Mutations in an Antibody Fv Against a BolA Family Transcriptional Regulator

Target, a BolA family transcriptional regulator from Acidobacteriota: MTLKETVLTRLKETFPDAKMVLTDTTGTNDHWHLEIASDTFKGMSRVKQHQAIYKPLRDLIDSNQVHALKITTFTAENWPHG
Starting antibody Fv, with heavy (H:) and light (L:) chains each numbered sequentially: VH: EVQLQQSGPELVQPGASVKISCKTSGYTFTDFTMHWVKQSHGKSLEWIGGIFVANGHTSYKQSFKDKATLTVDKSSSTAYMELNSLTSEDSAVYYCATDDEFYWGQGTLVTVSA VL: DILLTQSPAILSVSPGERVSFSCRASQSVSHYLHWFQQRINGSPRLLIEYAKILASGIPSRFSGSGSGTDFTLTINSVESEDIADYYCQQSKKIVQTFGSGTKLEIK

Folding the sequences together gives this model.
């Protein structure tokens, strides 16, 4: 499995209802932007949402397999990908 | 409550270096990238670079690669930017800001005397 | 780097008027365009993220529209507290860029 596939699989297991787009922002497979929407984010602060998303990915980040990860959370209503 | 508190203003001589601090509270420091932004008087905002706090990985705008150095101290939840070889062109207000630029520091004025 | 061109440089309006700010990108930034307000002596404040989404705590009189290269920030009824500089910013590329800004003045 590629790193991209690993990240998406783990997040889908954690957030089964999630809509997700994961973009390689540099083309070098190490700078990633995750856009994610899930009903589980309702009632959470932005900080709590980010914590919940980072948790299943911590080992990839700590081992420097993911050099940079930007996380943007959306509601279903604001999901920008058609 | 999230806060980004920057170190105070700096008056420095040309050729010197300055290190600006950005102390954070109210969130998990290692979960975010810290960005740095320059604003010269009467001019727009200019992105300098960012540091992914969890592992220290940095990205810089090309014009700042030899000017700025971004570091973090995880134990104090503090990000730093060092500016070297200062000239009058470096006189500006410098901001730290979190990912998505939701939270900004109050800014640090750097004045490089002639 | 992606160039963002804001127009006009200065908007001068009366309270209660509807105003629009323009931001045009030199290449497509998709929806990765954001709007900031900066009051005198203040830090930038996020108003609109991802072209259209109102940031937390921002009054509903602010709205954003557009995609690709042409973007608009709108204040549907300007208030005196809206006196500020307004900037667009793109995050499509890792090297982020800002527009030169539009100053809003109240007559």
């Amino acid at each position: 499995m590629t790193l991209k596939e690993t990240v998406l699989t783990r997040l889908k297991e954690t957030f089964p209802d999630a809509k997700m787009v994961l973009t390689d922002t540099t083309g070098t497979n190490d700078h990633w932007h995750l856009e994610i929407a899930s009903d589980t984010f309702k009632g959470m602060s932005r900080v709590k949402q980010h914590q919940a998303i980072y948790k299943p990915l911590r080992d990839l980040i700590d081992s420097n397999q993911v050099h940079a990860l930007k996380i943007t959370t959306f509601t279903a209503e604001n999901w920008p990908h058609g | 409550e999230v806060q980004l508190q920057q170190s105070g203003p700096e008056l420095v001589q040309p050729g010197a270096s300055v290190k600006i601090s950005c102390k954070t509270s109210g969130y998990t420091f290692t979960d975010f990238t810290m960005h740095w932004v320059k604003q010269s008087h009467g001019k727009s905002l200019e992105w300098i670079g960012g540091i992914f706090v969890a592992n220290g990985h940095t990205s810089y705008k090309q014009s700042f690669k030899d000017k700025a150095t971004l570091t973090v101290d995880k134990s104090s939840s503090t990000a730093y930017m060092e500016l070297n070889s200062l000239t009058s062109e470096d006189s500006a207000v410098y901001y730290c800001a979190t990912d998505d630029e939701f939270y900004w520091g109050q800014g640090t004025l750097v004045t490089v005397s002639a | 780097d992606i160039l963002l061109t804001q127009s006009p440089a200065i908007l001068s309006v009366s309270p209660g008027e509807r105003v629009s700010f323009s931001c045009r990108a030199s290449q497509s930034v998709s929806h990765y365009l954001h709007w900031f307000q900066q009051r005198i002596n203040g830090s930038p404040r996020l108003l609109i993220e991802y072209a259209k989404i109102l940031a937390s705590g921002i009054p509903s009189r602010f709205s954003g529209s557009g995609s690709g290269t042409d973007f608009t920030l709108t204040i549907n009824s300007v208030e005196s507290e809206d006196i500020a500089d307004y900037y667009c910013q793109q995050s499509k590329k890792i090297v982020q860029t800002f527009g030169s800004g539009t100053k809003l003045e109240i007559k």

All structures and effects described here are computational: each verdict comes from a model's judgement of the predicted interface, not from an assay.

1. The variant H:p.Asp31Glu, in CDR-H1, is predicted to be a likely tighter binder than the working design, which at this point is the starting antibody. H:Asp31 packs against target Tyr54, forms a salt bridge with target Arg58 and makes a backbone hydrogen bond to Tyr54. H:Glu31 keeps the packing and the salt bridge, while its backbone and its side chain now both hydrogen-bond to target His50. A plausible reason is size: glutamate carries the same charge on a longer side chain, which can serve His50 as well as Arg58. The mutation is carried forward.

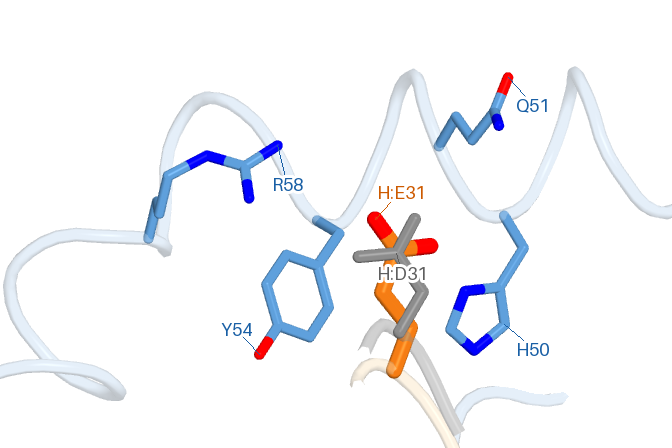
Close-up of H:p.Asp31Glu with target residues His50, Gln51, Tyr54 and Arg58; the old side chain is gray, the new one orange and the target's residues blue. Dashes in these pictures mark polar contacts in a single prediction; a bond that most other predictions lack is treated as absent in the text.

2. The paired substitutions H:p.Phe52Trp and H:p.His57Lys, both in CDR-H2, reduce predicted affinity for the target. H:Phe52 packs against target Ile61, His67, Ala68 and Leu69; H:Trp52 packs only on His31 and Ala68. H:His57 gives up its packing on target His67, and H:Lys57 instead packs on target His31 and forms a salt bridge with Asp30. Nearby, H:Asn55 exchanges a hydrogen bond to target Asn64 for contacts with His67. The new salt bridge probably does not repay the lost packing, though the pair cannot be separated. The working design stays as it was.

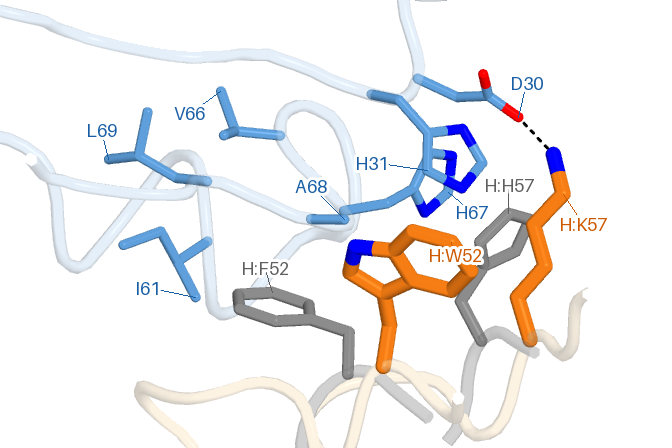
Close-up of H:p.Phe52Trp and H:p.His57Lys with target residues Asp30, His31, Ile61, Val66, His67, Ala68 and Leu69.

3. Predicted binding to the target after H:p.Phe52Asp and H:p.His57Thr, again in CDR-H2, is tentatively much reduced. H:Asp52 only grazes target Ala68, where phenylalanine packs on four residues. H:Thr57 hydrogen-bonds to target His67, which H:His57 packs against. The whole pose also shifts: H:Glu31 loses its salt bridge with target Arg58 and H:Phe32 its packing on His50, while H:Asp100 gains a salt bridge with Arg46. A charged side chain is likely a poor replacement for an aromatic one beside Ile61, Ala68 and Leu69, although the threonine may contribute to the loss. The variant is set aside.

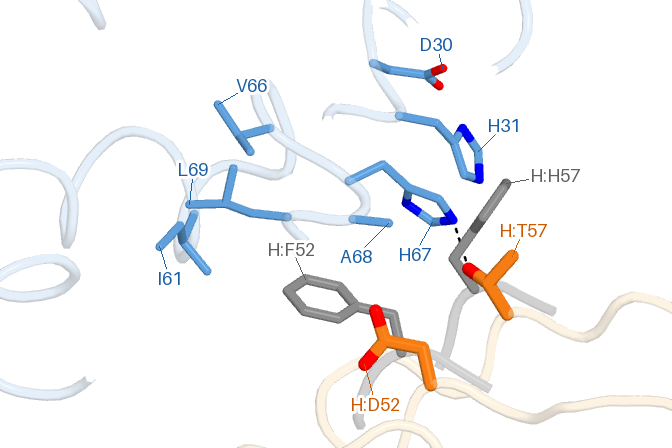
Close-up of H:p.Phe52Asp and H:p.His57Thr with target residues Asp30, His31, Ile61, Val66, His67, Ala68 and Leu69.

4. The combination of H:p.Phe52Ile, in CDR-H2, and L:p.Ser91Thr, in CDR-L3, probably impairs binding, and the predicted loss is large. H:Ile52 keeps only the packing on target Ala68, losing Ile61, His67 and Leu69. Position L:91 touches target Lys70 lightly with either residue. Elsewhere, L:Ile94 no longer packs on target Thr25 and Thr26, nor L:Tyr50 on His33, while H:His57 gains a hydrogen bond to His31. Isoleucine is hydrophobic but smaller than phenylalanine, which may explain the narrower contact. The working design does not change.

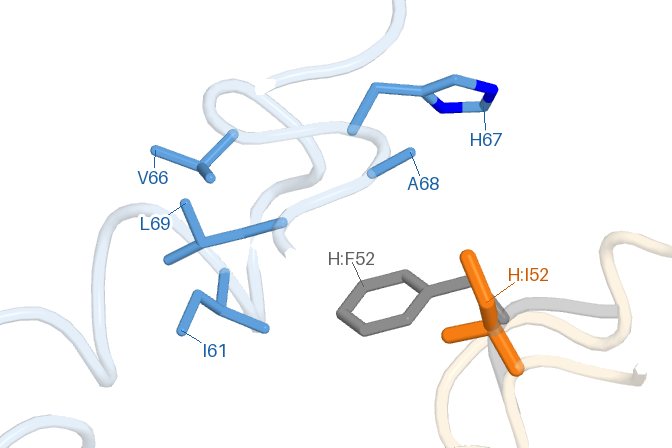
Close-up of H:p.Phe52Ile with target residues Ile61, Val66, His67, Ala68 and Leu69.

5. The modelled complex suggests that H:p.Glu31Gly, in CDR-H1, together with H:p.Phe52Leu, in CDR-H2, loosens binding to the target considerably versus the working design. Glycine has no side chain to replace the salt bridge with target Arg58 or the hydrogen bond to His50, and it makes only slight contact with Tyr54. H:Leu52 settles against no target residue at all. Hydrogen bonds from H:Thr28 to target Gln51 and from H:Asn55 to Asn64 disappear too, as does the packing of H:Phe32 on His50. Lost charge and lost bulk both offer likely reasons, and this variant cannot apportion them. Neither mutation is kept.

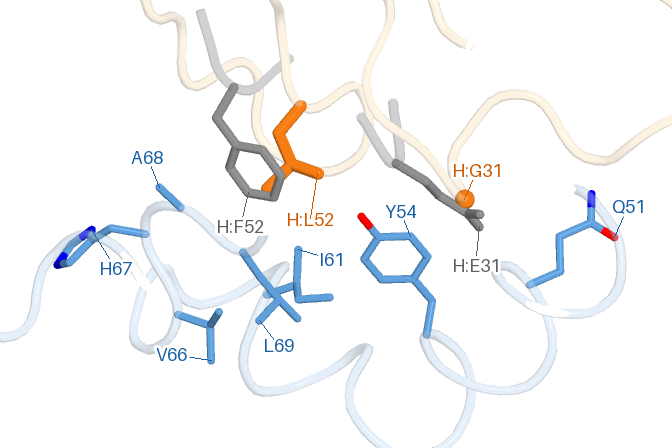
Close-up of H:p.Glu31Gly and H:p.Phe52Leu with target residues Gln51, Tyr54, Ile61, Val66, His67, Ala68 and Leu69.

6. The way I see it, H:p.Phe52Leu on its own is a large predicted loss for binding. H:Leu52 packs on target His31 instead of the Ile61, His67, Ala68 and Leu69 group that holds phenylalanine. The effects reach CDR-H1, where H:Glu31 loses its salt bridge with target Arg58 and H:Thr28 its hydrogen bond to Gln51; H:Asn55 also loses Asn64. Leucine is hydrophobic but lacks the aromatic ring, so it probably fills this site less well. With H:Glu31 intact, the single mutation is still enough for a large predicted drop. The working design holds.

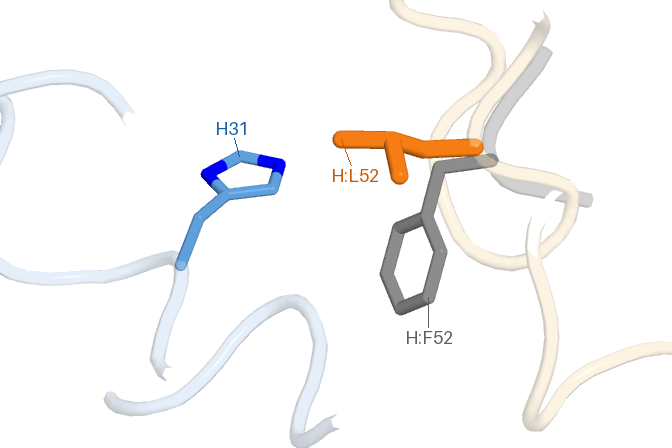
Close-up of H:p.Phe52Leu with target residue His31, the old binder laid onto the new pose.

7. The variant H:p.Phe52His, in CDR-H2, is predicted to be a likely much looser binder than the working design. H:His52 makes only glancing contact with target Tyr54, Ile61 and Leu69, in place of phenylalanine's firm packing on Ile61, His67, Ala68 and Leu69. On the light chain, L:Tyr50 stops packing on target His33. Histidine is aromatic but smaller and more polar than phenylalanine, which probably suits it less to the hydrophobic members of this group. The mutation is not adopted.

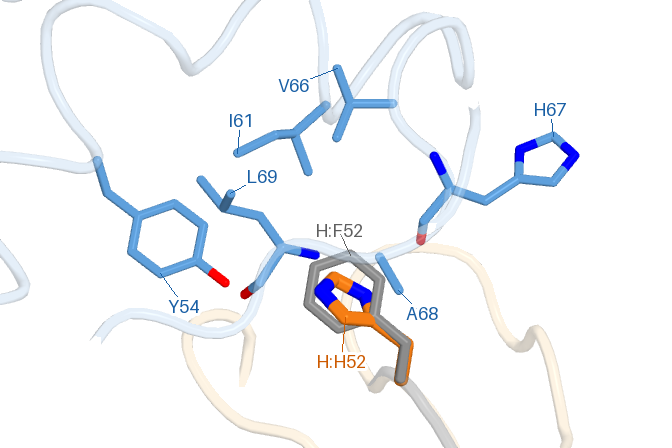
Close-up of H:p.Phe52His with target residues Tyr54, Ile61, Val66, His67, Ala68 and Leu69.

8. The paired substitutions H:p.Asp99Thr, in CDR-H3, and L:p.Tyr50Trp, in CDR-L2, greatly reduce predicted affinity for the target. H:Asp99 lightly touches target Leu69 and Lys70, whereas H:Thr99 packs on Arg46. L:Trp50 still packs on target Thr72 and Phe74 but loses the packing on His33 and the hydrogen bond to Thr72 that L:Tyr50 makes. L:Ile94 also moves off target Thr25 and Thr26. The missing polar contact at Thr72 is one likely contributor, but the pair leaves each mutation's share unknown. Both positions revert.

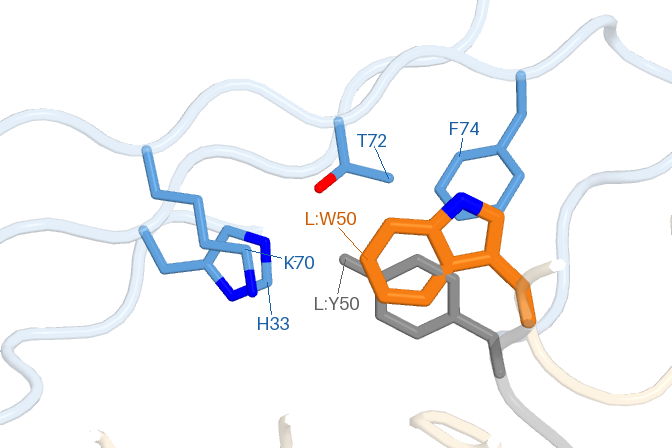
Close-up of L:p.Tyr50Trp with target residues His33, Lys70, Thr72 and Phe74.

9. Predicted binding to the target after H:p.Phe52Pro, in CDR-H2, is tentatively much reduced. H:Pro52 packs on target Ala68 alone, giving up Ile61, His67 and Leu69. H:Asn55 loses its hydrogen bond to target Asn64, and L:Ile94 its packing on Thr25 and Thr26; L:His31 gains packing on Phe74. Proline is smaller than phenylalanine and not aromatic, so it probably cannot cover the same surface. The working design remains in place.

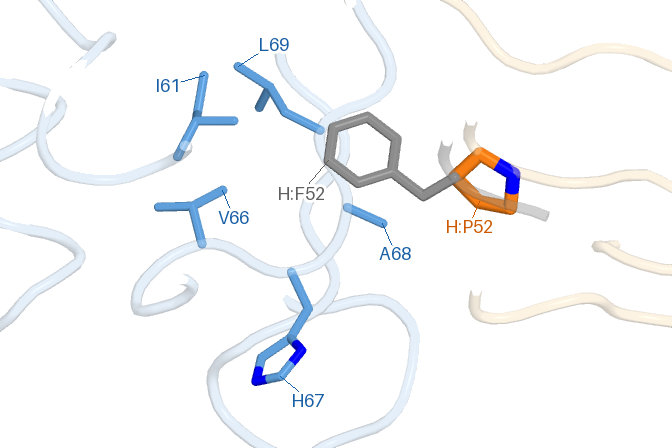
Close-up of H:p.Phe52Pro with target residues Ile61, Val66, His67, Ala68 and Leu69.

10. The single mutation H:p.Asp100Thr, in CDR-H3, probably improves binding, according to the prediction. H:Asp100 makes only slight contact with target Arg46, and H:Thr100 makes no lasting contact with the target. No other contact changes. The contacts therefore do not explain the gain, which is all the less obvious because an acid near an arginine would ordinarily seem favorable. The mutation joins the working design.

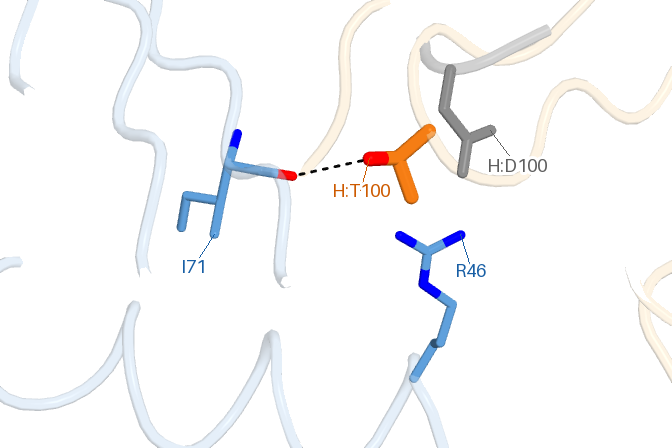
Close-up of H:p.Asp100Thr with target residues Arg46 and Ile71.

11. The modelled complex suggests that L:p.Glu49Lys, in the framework, with L:p.Tyr50Ser, in CDR-L2, loosens binding to the target considerably versus the working design. L:Glu49 forms a salt bridge with target Arg46; L:Tyr50 packs on His33, Thr72 and Phe74 and hydrogen-bonds to Thr72. The new side chains are not placed reliably enough for their contacts to be read. Charge is a likely factor, since lysine and Arg46 are both positive, but serine's small size may matter as much. Neither mutation is retained.

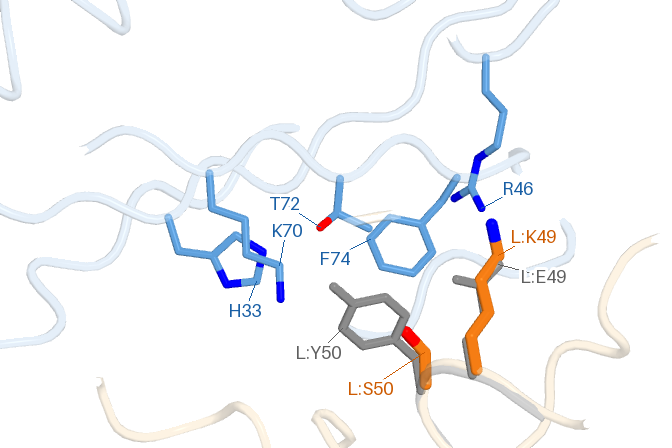
Close-up of L:p.Glu49Lys and L:p.Tyr50Ser with target residues His33, Arg46, Lys70, Thr72 and Phe74, the variant laid onto the earlier design's pose.

12. The way I see it, H:p.Tyr27Thr, in CDR-H1, is a predicted loss for binding. Tyrosine and threonine alike touch target Val47 only lightly, so the direct contact hardly differs. The neighbors do: H:Glu31 trades its hydrogen bond to target His50 for a backbone one to Tyr54, and H:Phe32 leaves His50 while H:Thr100 packs there. Threonine's smaller size may support the loop less well, but the contacts only hint at this. The working design is unaltered.

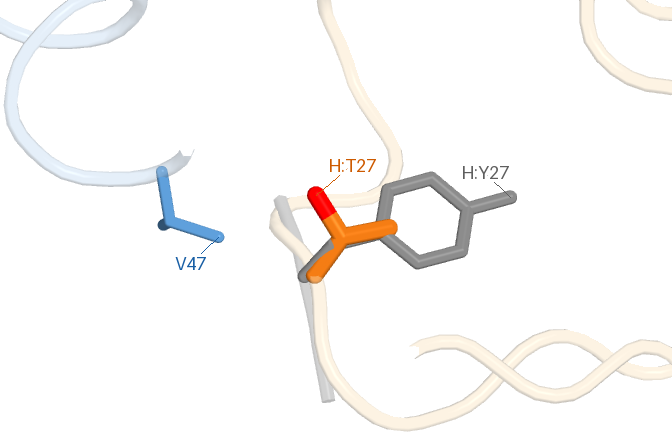
Close-up of H:p.Tyr27Thr with target residue Val47.

13. The variant combining H:p.Asn55Thr, in CDR-H2, with L:p.Tyr32Lys, in CDR-L1, is predicted to be a likely tighter binder than the working design. H:Asn55 hydrogen-bonds to the backbone of target Val66; H:Thr55 does so to the backbone of His67 and also packs on that residue. L:Tyr32 packs on target His33 and Glu35 and hydrogen-bonds to Glu35, whereas L:Lys32 packs on His33 and hydrogen-bonds to it. L:His31 loses its packing on target His81. The added contact with His67 may help, but the two mutations are never tested apart, so neither earns the credit. Both are carried forward.

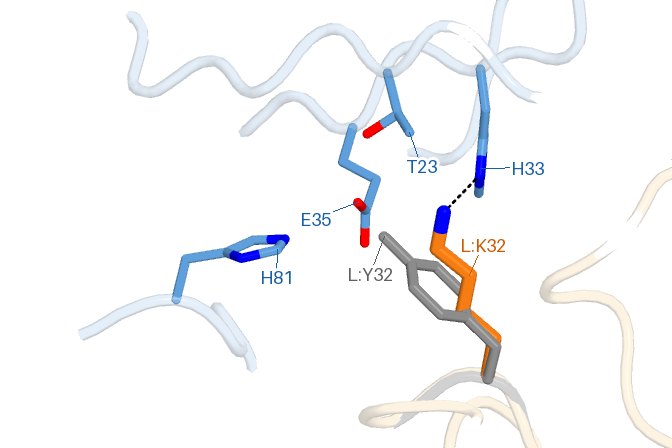
Close-up of L:p.Tyr32Lys with target residues Thr23, His33, Glu35 and His81.

14. The H:p.Thr33Asn substitution, in CDR-H1, reduces predicted affinity for the target. H:Thr33 has no lasting target contact, while H:Asn33 hydrogen-bonds to the backbone of target Leu69. H:Phe32 also gains packing on Val47, and H:His57 a hydrogen bond to His31. Against these, H:Glu31 swaps its side-chain hydrogen bond to target His50 for a backbone one, H:Thr55 stops packing on His67, and H:Asp99 stops packing on Lys70. The likely reading is that the new polar contact costs more around it than it brings. The working design keeps threonine.

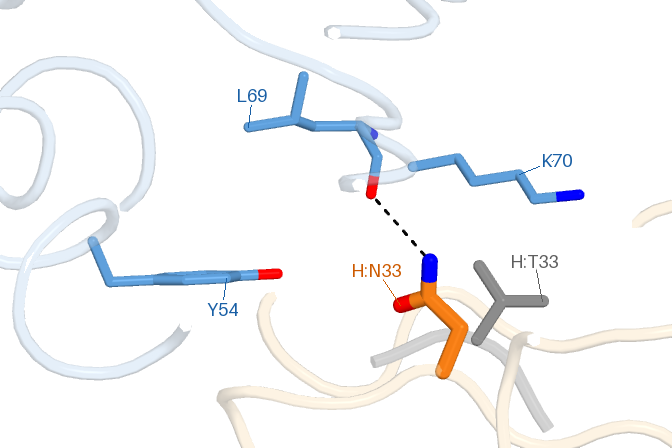
Close-up of H:p.Thr33Asn with target residues Tyr54, Leu69 and Lys70.

15. Predicted binding to the target after H:p.Glu31Asp, in CDR-H1, is tentatively reduced. This restores the starting residue in the improved background. H:Asp31 retains the packing on target Tyr54 and the salt bridge with Arg58, but it replaces glutamate's hydrogen bond to His50 with a backbone hydrogen bond to Tyr54. The shorter acid probably serves Arg58 without also serving His50, in keeping with the first variant. Glutamate stays.

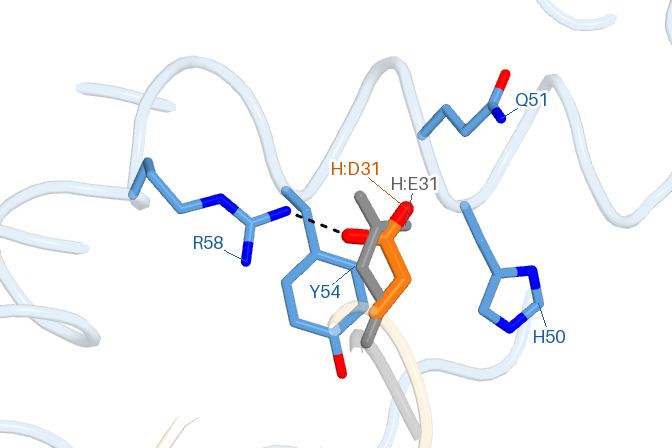
Close-up of H:p.Glu31Asp with target residues His50, Gln51, Tyr54 and Arg58.

16. The pair H:p.Thr33Asn, in CDR-H1, and L:p.Gln96Tyr, in CDR-L3, probably impairs binding, in the model's estimate. H:Asn33 again hydrogen-bonds to the backbone of target Leu69, and L:Tyr96 brushes Lys70, where L:Gln96 makes no lasting contact. L:Lys32 gains a salt bridge with target Glu35, but H:Glu31 loses its hydrogen bond to His50. That loss also accompanies asparagine when it is tested alone, so it may be part of the cause; the tyrosine's own effect is unresolved. The working design is unchanged.

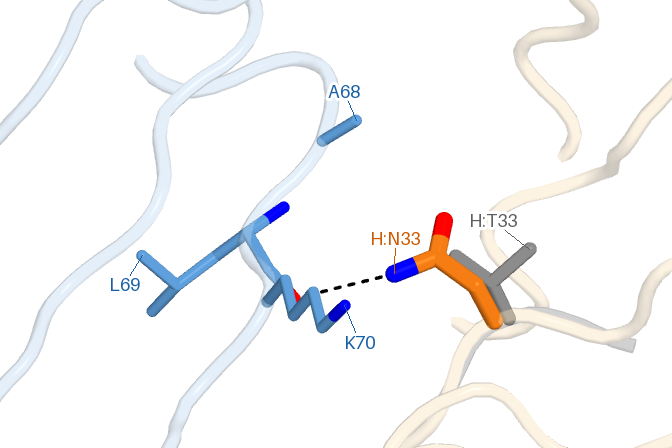
Close-up of H:p.Thr33Asn with target residues Ala68, Leu69 and Lys70.

The best design overall is therefore the one carrying H:p.Asp31Glu, H:p.Asn55Thr, H:p.Asp100Thr and L:p.Tyr32Lys. It is predicted to bind far better than the starting antibody, and its interface is modelled with confidence.

Final antibody Fv: VH: EVQLQQSGPELVQPGASVKISCKTSGYTFTEFTMHWVKQSHGKSLEWIGGIFVATGHTSYKQSFKDKATLTVDKSSSTAYMELNSLTSEDSAVYYCATDTEFYWGQGTLVTVSA VL: DILLTQSPAILSVSPGERVSFSCRASQSVSHKLHWFQQRINGSPRLLIEYAKILASGIPSRFSGSGSGTDFTLTINSVESEDIADYYCQQSKKIVQTFGSGTKLEIK

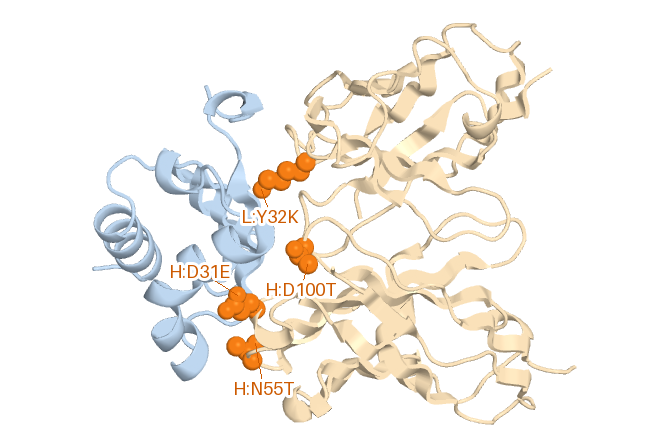
The whole final complex, with the target pale blue, the binder pale orange and the side chains that differ from the start shown as orange spheres.

What this target wants from a binder, as far as the predictions show, begins with a large aromatic side chain at H:52. Phenylalanine packs across target Ile61, His67, Ala68 and Leu69, and none of the six replacements covers that group as well. Leucine, histidine and proline each fail alone by a large margin; tryptophan, aspartate and isoleucine are tested only alongside other mutations, so their verdicts are less certain.

At H:31 the predictions favor an acid, and the longer one: glutamate beats aspartate in both direct comparisons, reaching target His50 as well as Arg58. Next to it, H:27 favors tyrosine over threonine, and H:33 favors threonine over asparagine, even though asparagine gains a hydrogen bond.

On the light chain, the predictions are consistent with an acid at L:49 to pair with target Arg46 and a tyrosine at L:50 to pack on His33, Thr72 and Phe74 while hydrogen-bonding to Thr72. Both positions are tested only within pairs, so this advice is provisional. So is the preference for threonine at H:55, beside target His67, and lysine at L:32, beside His33, which arrive together. Threonine at H:100 is favored without a visible reason.

What to avoid, then, is shrinking or charging H:52, shortening or removing the acid at H:31, and, more tentatively, placing a positive charge opposite Arg46. A new hydrogen bond or salt bridge is not enough by itself: several variants gain one and are still predicted to bind less well, because established contacts give way elsewhere.